Side-chain preferences of a nanobody against a Dermacoccus Rieske subunit

A lysine projects from a loop of the Rieske iron-sulfur subunit of the Dermacoccus cytochrome bc1 complex, offering a nanobody both a hydrocarbon stem and a charged tip. All structures and binding outcomes described here are computed, not measured.

Target sequence: MSDLQAQFTRRSAMTATIAVAGTGMLAACGGGDDEASTKSVDAAIDASKVSVGSGFVDRGNSIVVTQPTKGTFKAFTSVCPHQGCQVGEVTDKAIVCPCHGSRFDPMTGAVLAGPADKPLAEKKVEVKGSQLHVTG

Starting nanobody: QVQLVESGGGLVRPGGSLRLSCAASGSIDRDFVMGWYRQAPGKQRELVARILYAGSASYADSVKGRFTISRDNAKNAVYLQMNSLKPEDTAVYYCNAFNVRNLDEEYWGQGTQVTVSS

Modelled complex:
């Protein structure tokens, strides 16, 4: 299934001369490249990228997916609430923001260590075959 | 150095309860997360529950609603109340503590056996 993110990326890369401007009401695509930062995520991630006791940061979708115990997947925003850096490292103990060292619980997104003082916002994750579908 | 000493393991019937205790000797302060892990025969060690100094707790999905972690900071102790025990809860349970500001500073107990069997 194609992601909304992929459509945005392809559109900006095309210099096609097609002038078929989307007429009518395009409910599925906002069209703009400056969508608000609260835009919903709908992403598919290969489950093999998320090792047990670790995680995967999808920087393009601003999500981080963890597998804290075998078969249990969790997903959060990857945007650190301190100053908006993306988290980088996921271990069995923590999701780590590299900018100022904030650390978050891979199970819940709760703050383990500041300077961040709010948790990572949780996203829904569903296992579908070999893929993880992250929404929210 | 910090030593973690578990107690409270044993044999219990399905549906029963046990309370595990872990006492720390040495310096455990507000930067330490404390918790419980378990390892069943032939399986990898897995997280069961964690609790922060301020009392915020997290749980593995398999134990939510049945297990409760609590912490006594004055005694440097952590507890795991295990209710509605099932045969799949059979494992060695390990107390753990790690420093949130230095993730390499981590301590483990020796483990206590929990066996759930008729």
């Amino acid at each position: 299934m194609s992601d909304l993110q992929a459509q945005f990326t392809r559109r900006s890369a095309m210099t096609a001369t097609i002038a078929v401007a989307g007429t009518g009401m395009l409910a599925a695509c906002g069209g703009g490249d400056d969508e608000a930062s609260t835009k919903s995520v709908d992403a598919a991630i290969d489950a093999s990228k998320v090792s047990v006791g670790s995680g995967f940061v999808d920087r393009g979708n601003s999500i981080v997916v963890t597998q804290p115990t075998k078969g249990t997947f969790k997903a959060f925003t990857s945007v650190c609430p301190h100053q908006g850096c993306q988290v980088g490292e996921v271990t069995d103990k923590a999701i780590v923001c590299p900018c100022h060292g904030s650390r978050f619980d891979p199970m819940t997104g709760a703050v383990l260590a500041g300077p961040a003082d709010k948790p990572l916002a949780e996203k829904k994750v569903e296992v579908k075959g070999s893929q993880l579908h992250v929404t929210g | 150095q910090v030593q973690l000493v578990e107690s409270g393991g044993g044999l219990v019937r399905p549906g029963g309860s046990l309370r595990l205790s872990c006492a720390a000797s040495g310096s455990i302060d507000r930067d330490f997360v404390m918790g419980w892990y378990r390892q069943a025969p032939g399986k990898q060690r897995e997280l069961v529950a964690r609790i922060l100094y301020a009392g915020s707790a997290s749980y593995a999905d398999s134990v939510k609603g049945r297990f409760t972690i609590s912490r006594d900071n004055a005694k440097n102790a952590v507890y795991l109340q295990m209710n509605s025990l099932k045969p799949e809860d059979t494992a060695v349970y390990y107390c753990n503590a790690f420093n949130v500001r230095n993730l390499d500073e981590e301590y483990w107990g020796q483990g206590t056996q929990v066996t759930v069997s008729s």

That lysine, target Lys93, lies against nanobody Phe98, Leu103 and Glu106 in CDR3, forming a salt bridge with the glutamate. Each mutant derives from the best design so far, and residues belong to the nanobody unless assigned to the target.

The first mutant combines Ser58→Lys, Phe98→Trp and Arg101→Lys. Ser58, in CDR2, hydrogen-bonds to target Asp105, while Arg101 in CDR3 grazes target Arg103. One would expect much weaker binding than with the starting design. No reliable complex emerges to show why.

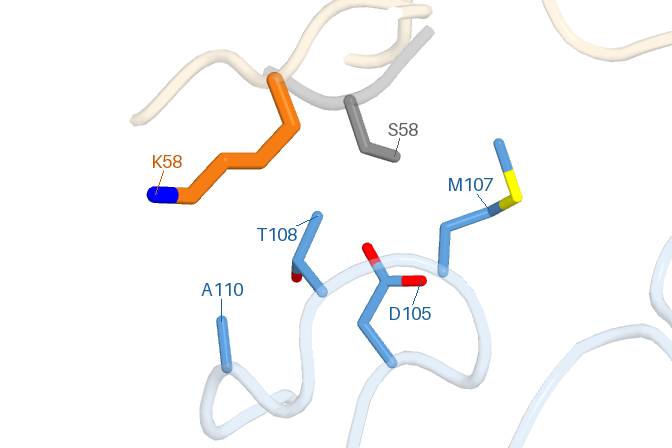
Ser58→Lys beside target Asp105, Met107 and Thr108, with the old side chain gray, the new one orange and target residues blue. Only one of the repeated predictions is pictured each time, with dashes for its possible hydrogen bonds; only those that persist from model to model count as bonds in the text.

Val33→Tyr and Asn102→Tyr, at CDR1 and CDR3 positions that skim target Leu112 and Arg103 respectively, accompany Ser58→Tyr. The set is expected to weaken the complex greatly. The nanobody finds no settled position, perhaps because of the added bulk.

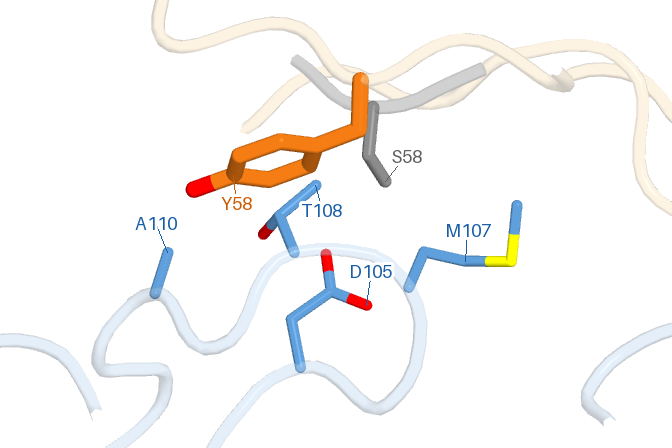
Ser58→Tyr beside target Asp105, Met107 and Thr108.

Ser58→Tyr, Phe98→Thr and Leu103→Ile alter partners of target Asp105 and Lys93. When they are introduced, the predicted complex is far weaker. Its geometry is uncertain, though poorer packing around the lysine is plausible.

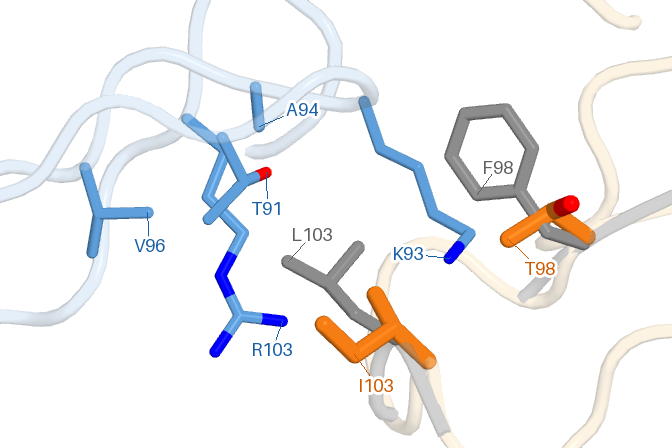
Leu103→Ile and Phe98→Thr, overlaid on the earlier pose, near target Lys93 and Arg103.

Val33→Ile and Glu106→Asp come with Val100→Thr, where the CDR3 valine rests on target Leu112 and Ala113 and bonds through its backbone to target Arg103. The model suggests much lower affinity. No dependable arrangement results; aspartate might reach target Lys93 less easily than glutamate.

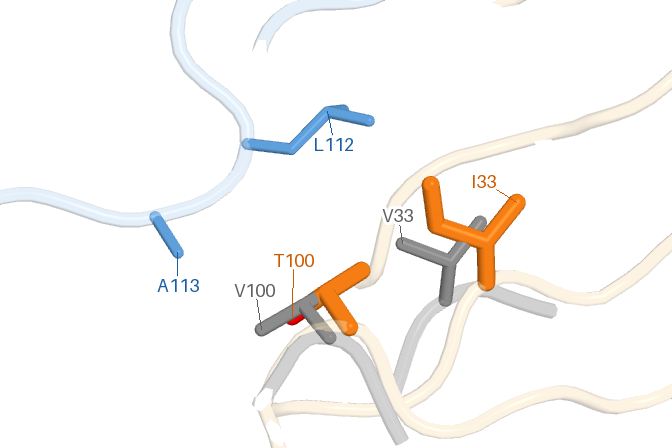
Val100→Thr and Val33→Ile near target Leu112 and Ala113.

Leu103→Lys alone changes a residue lying against target Lys93 and Arg103. This mutant is predicted to lose much affinity. The new lysine makes no lasting contact, and Arg50 loses its hydrogen bond to the target Lys93 backbone. Positive charge probably fits poorly between basic side chains whose stems suit leucine.

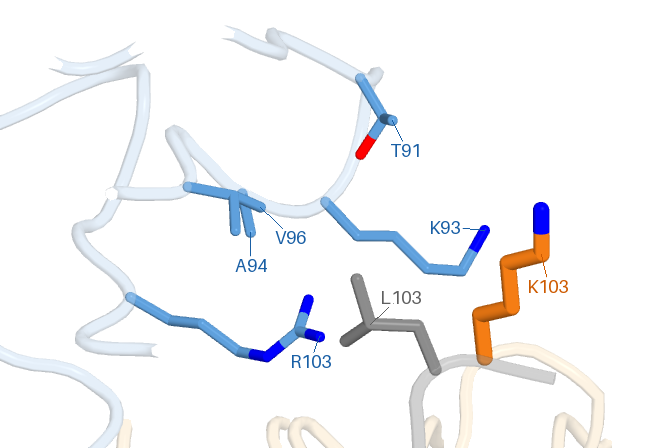
Leu103→Lys near target Lys93 and Arg103.

Ser58→Thr, Phe98→Trp and Leu103→Phe enlarge residues touching target Asp105, Lys93 and Arg103. One would expect far weaker binding. Those contacts survive, and packing extends to target Met107, Thr108 and Ala94, but Arg50 lets go of the target backbone at Asp92 and Lys93. The larger groups may displace it.

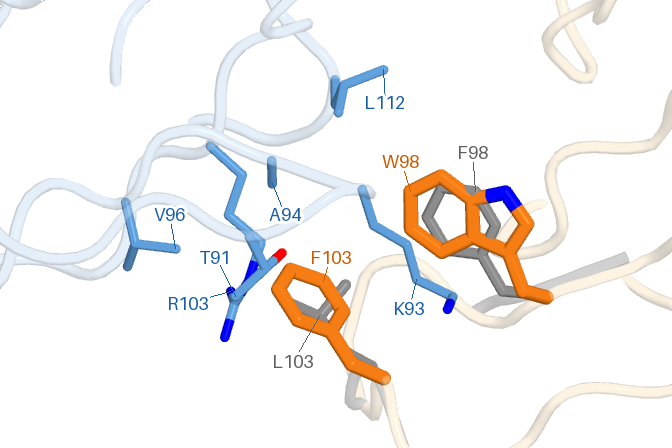
Leu103→Phe and Phe98→Trp near target Lys93, Ala94 and Arg103.

Ser58→Val, Phe98→Gly and Asn102→Tyr remove the hydroxyl bonded to target Asp105 and the ring against target Lys93, and add a ring near target Arg103. They are expected to weaken the complex severely. Either loss could matter, but no trustworthy structure distinguishes them.

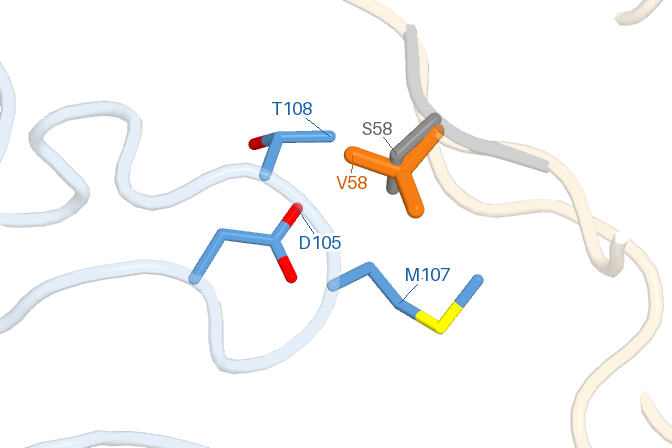
Ser58→Val, overlaid on the earlier pose, beside target Asp105, Met107 and Thr108.

Val33→Tyr and Leu103→Tyr join Arg50→Lys, replacing the CDR2 arginine that bonds to the target backbone at Asp92 and Lys93. With these introduced, the modelled complex is much weaker. Its orientation is unresolved, although lysine generally offers less hydrogen bonding than arginine.

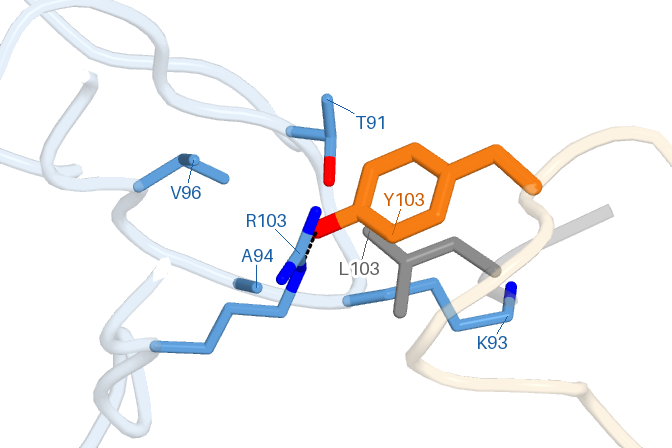
Leu103→Tyr near target Lys93 and Arg103.

Tyr59→Gln, at a CDR2 position brushing target Met107, accompanies Phe98→Trp and Leu103→Ile beside target Lys93. The model suggests lower affinity. Tryptophan still meets the lysine, but isoleucine makes only a backbone hydrogen bond to it. Glu106 stops packing there and Val100 loses its bond to target Arg103, suggesting a loosened CDR3.

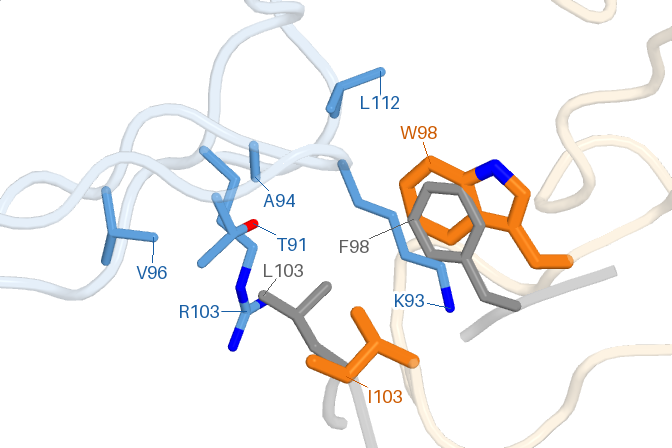
Leu103→Ile and Phe98→Trp near target Lys93 and Arg103.

Arg50→Phe, Val100→Ile and Leu103→Lys change partners of target Asp92, Leu112 and Lys93 respectively. The mutant is predicted to lose affinity heavily. No convincing complex forms, and Leu103→Lys, already damaging alone, may suffice to explain this.

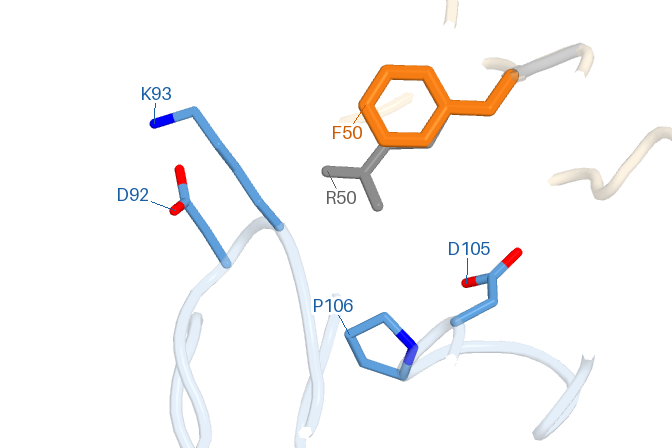
Arg50→Phe, overlaid on the earlier pose, near target Asp92, Lys93 and Asp105.

Leu52→Ala trims a CDR2 residue resting on target Leu112, alongside Tyr59→Leu near target Met107 and Phe98→Glu at target Lys93. One would expect much weaker binding. The nanobody cannot be placed reliably; lost hydrophobic surface may outweigh any new charge attraction.

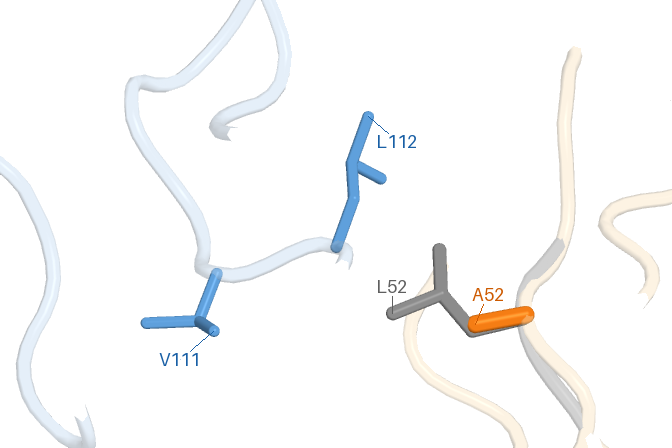
Leu52→Ala, overlaid on the earlier pose, near target Val111 and Leu112.

Ala54→Ser, at a CDR2 position without steady contact, joins Tyr59→Asn near target Met107 and Val100→Ala at target Leu112 and Ala113. These are expected to strengthen the complex, and all are carried forward in the best design so far. Ala100 keeps its backbone bond and its contact with target Leu112, Arg101 takes over against target Ala113, and framework Leu47 leaves target Met107. Since Ser54 and Asn59 gain no contacts, a better-seated CDR3 is plausible, but no replacement is isolated.

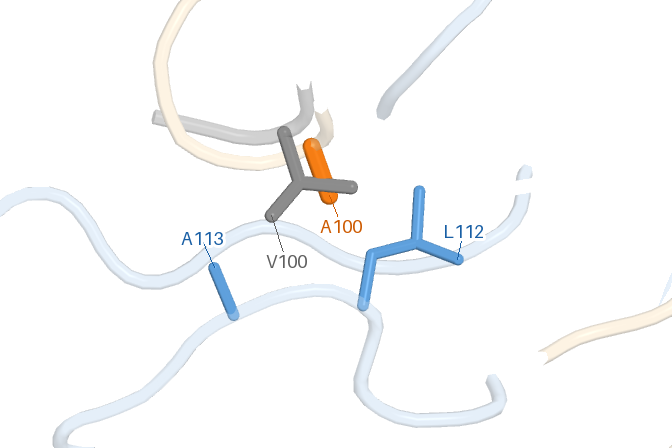
Val100→Ala near target Leu112 and Ala113.

Phe32→Tyr changes a CDR1 residue with no persistent target contact. When it is introduced, the predicted complex is about as tight, and the replacement is not retained. The added hydroxyl apparently finds no partner on the target.

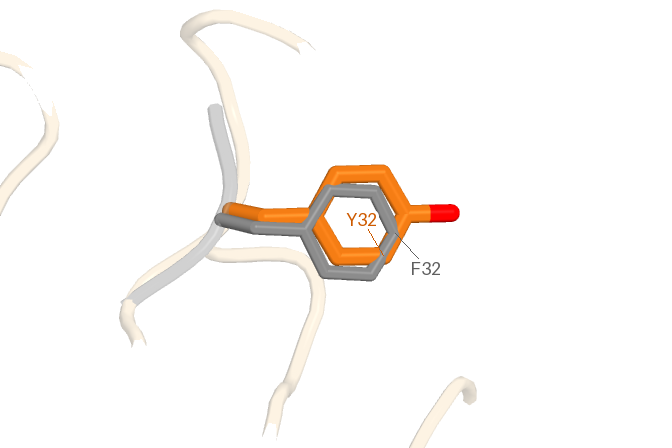
Phe32→Tyr, with no target residue near enough to draw.

Arg50→Lys, Ser56→Lys and Ser58→Asn all lie in CDR2. Arg50 now pairs with target Asp105 besides bonding to the target backbone, Ser56 grazes target Ala110, and Ser58 rests on target Met107. The model suggests reduced affinity. Lys50 keeps only the salt bridge, framework Asp61 loses its pairing with target Lys74, and Arg101 trades a bond to target Arg103 for one to target Gly114. The losses probably outweigh added packing against target Ala110 and Thr108.

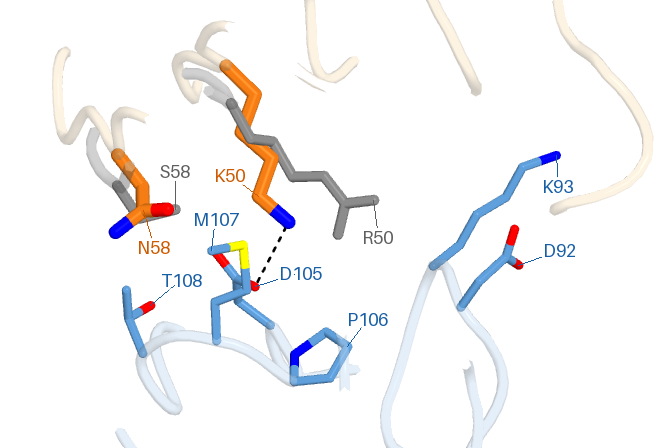
Arg50→Lys and Ser58→Asn near target Asp92, Lys93, Asp105 and Met107.

Ser58→Gly removes the side chain lying against target Met107. The mutant is predicted to gain affinity markedly and becomes the best design so far. Glycine only brushes target Met107 and Thr108, yet Leu47 regains that methionine, and the backbones of Leu47 and Asp61 bond to target Thr69 and Thr72 respectively. Lys64 escapes the like charge of target Lys74, though Arg50 loses its bond to target Lys93. Glycine's small size or flexibility probably lets the framework settle closer.

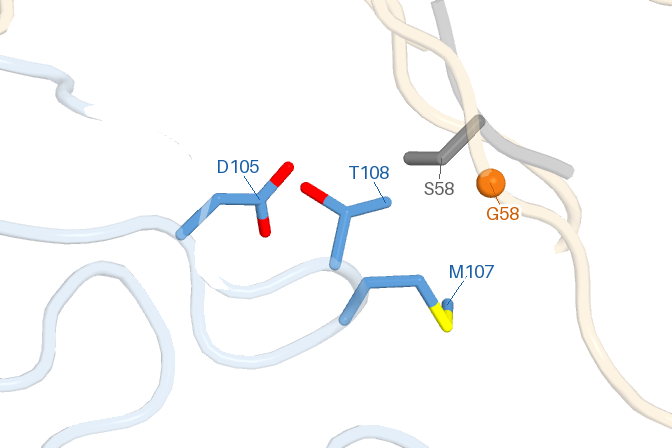
Ser58→Gly beside target Asp105, Met107 and Thr108.

Ser56→Thr adds a methyl group where serine skims target Thr108 and Ala110. One would expect about equally tight binding, and serine stays. Threonine leans on target Thr108, a contact perhaps too peripheral to matter.

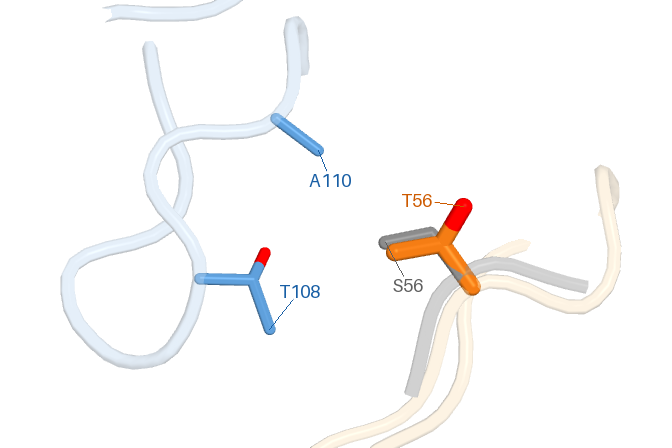
Ser56→Thr beside target Thr108 and Ala110.

Phe98→Met exchanges the ring against target Lys93 for a flexible chain. It is expected to weaken the complex. Methionine still touches the lysine and Leu52 gains contact with target Asp105, so contacts alone do not explain the result. A flat, rigid ring may support the lysine stem better.

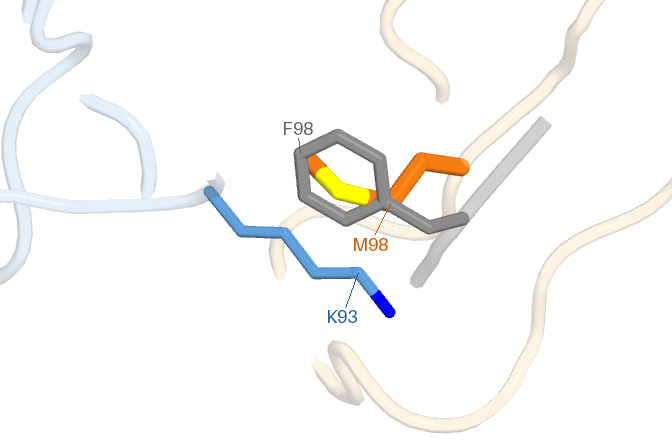
Phe98→Met beside target Lys93.

Gly58→Glu, Phe98→Leu and Arg101→Gln alter the glycine near target Met107, the ring at target Lys93, and a residue whose backbone bonds to target Arg103. When they are introduced, the computed complex is far weaker. No credible arrangement remains; renewed crowding at position 58 and loss of the ring may both contribute.

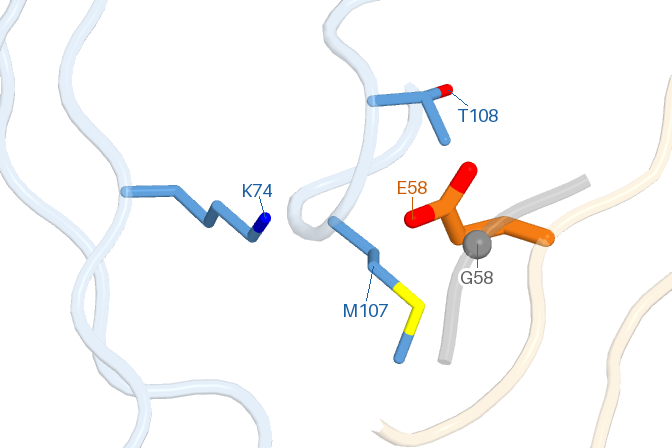
Gly58→Glu near target Lys74, Met107 and Thr108.

The best design overall carries Ala54→Ser, Ser58→Gly, Tyr59→Asn and Val100→Ala. Its interface is modelled with confidence, and its predicted binding is far stronger than at the start.

Final nanobody: QVQLVESGGGLVRPGGSLRLSCAASGSIDRDFVMGWYRQAPGKQRELVARILYSGSAGNADSVKGRFTISRDNAKNAVYLQMNSLKPEDTAVYYCNAFNARNLDEEYWGQGTQVTVSS

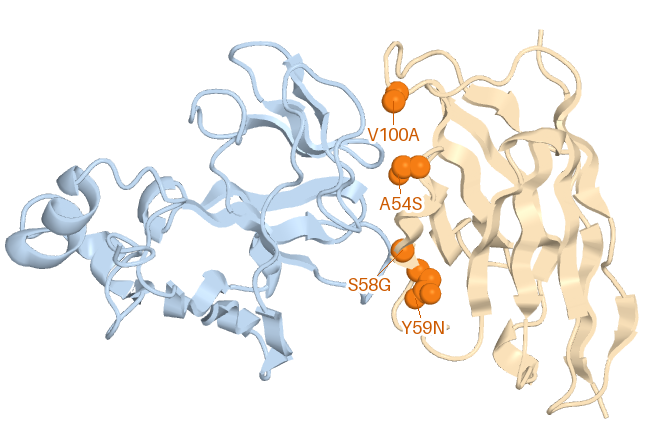
The final complex, with the target pale blue, the nanobody pale orange and side chains that differ from the start as orange spheres.

The predictions favor a nanobody that surrounds target Lys93 with aromatic Phe98, aliphatic Leu103 and acidic Glu106, while Arg50 bridges the backbone of target Asp92 and the carboxylate of target Asp105. Nonpolar Leu52 and small Ala100 cover target Leu112, and the CDR3 backbone bonds to target Arg103. Glycine is preferred at position 58, apparently letting framework Leu47 and Asp61 reach the target loop bearing Thr69 and Thr72. Conservative replacements at positions 32 and 56 matter little. The predictions disfavor lysine at nanobody position 103 and methionine at 98; on the less direct evidence of combined mutants, they also argue against enlarging position 58 or replacing Arg50.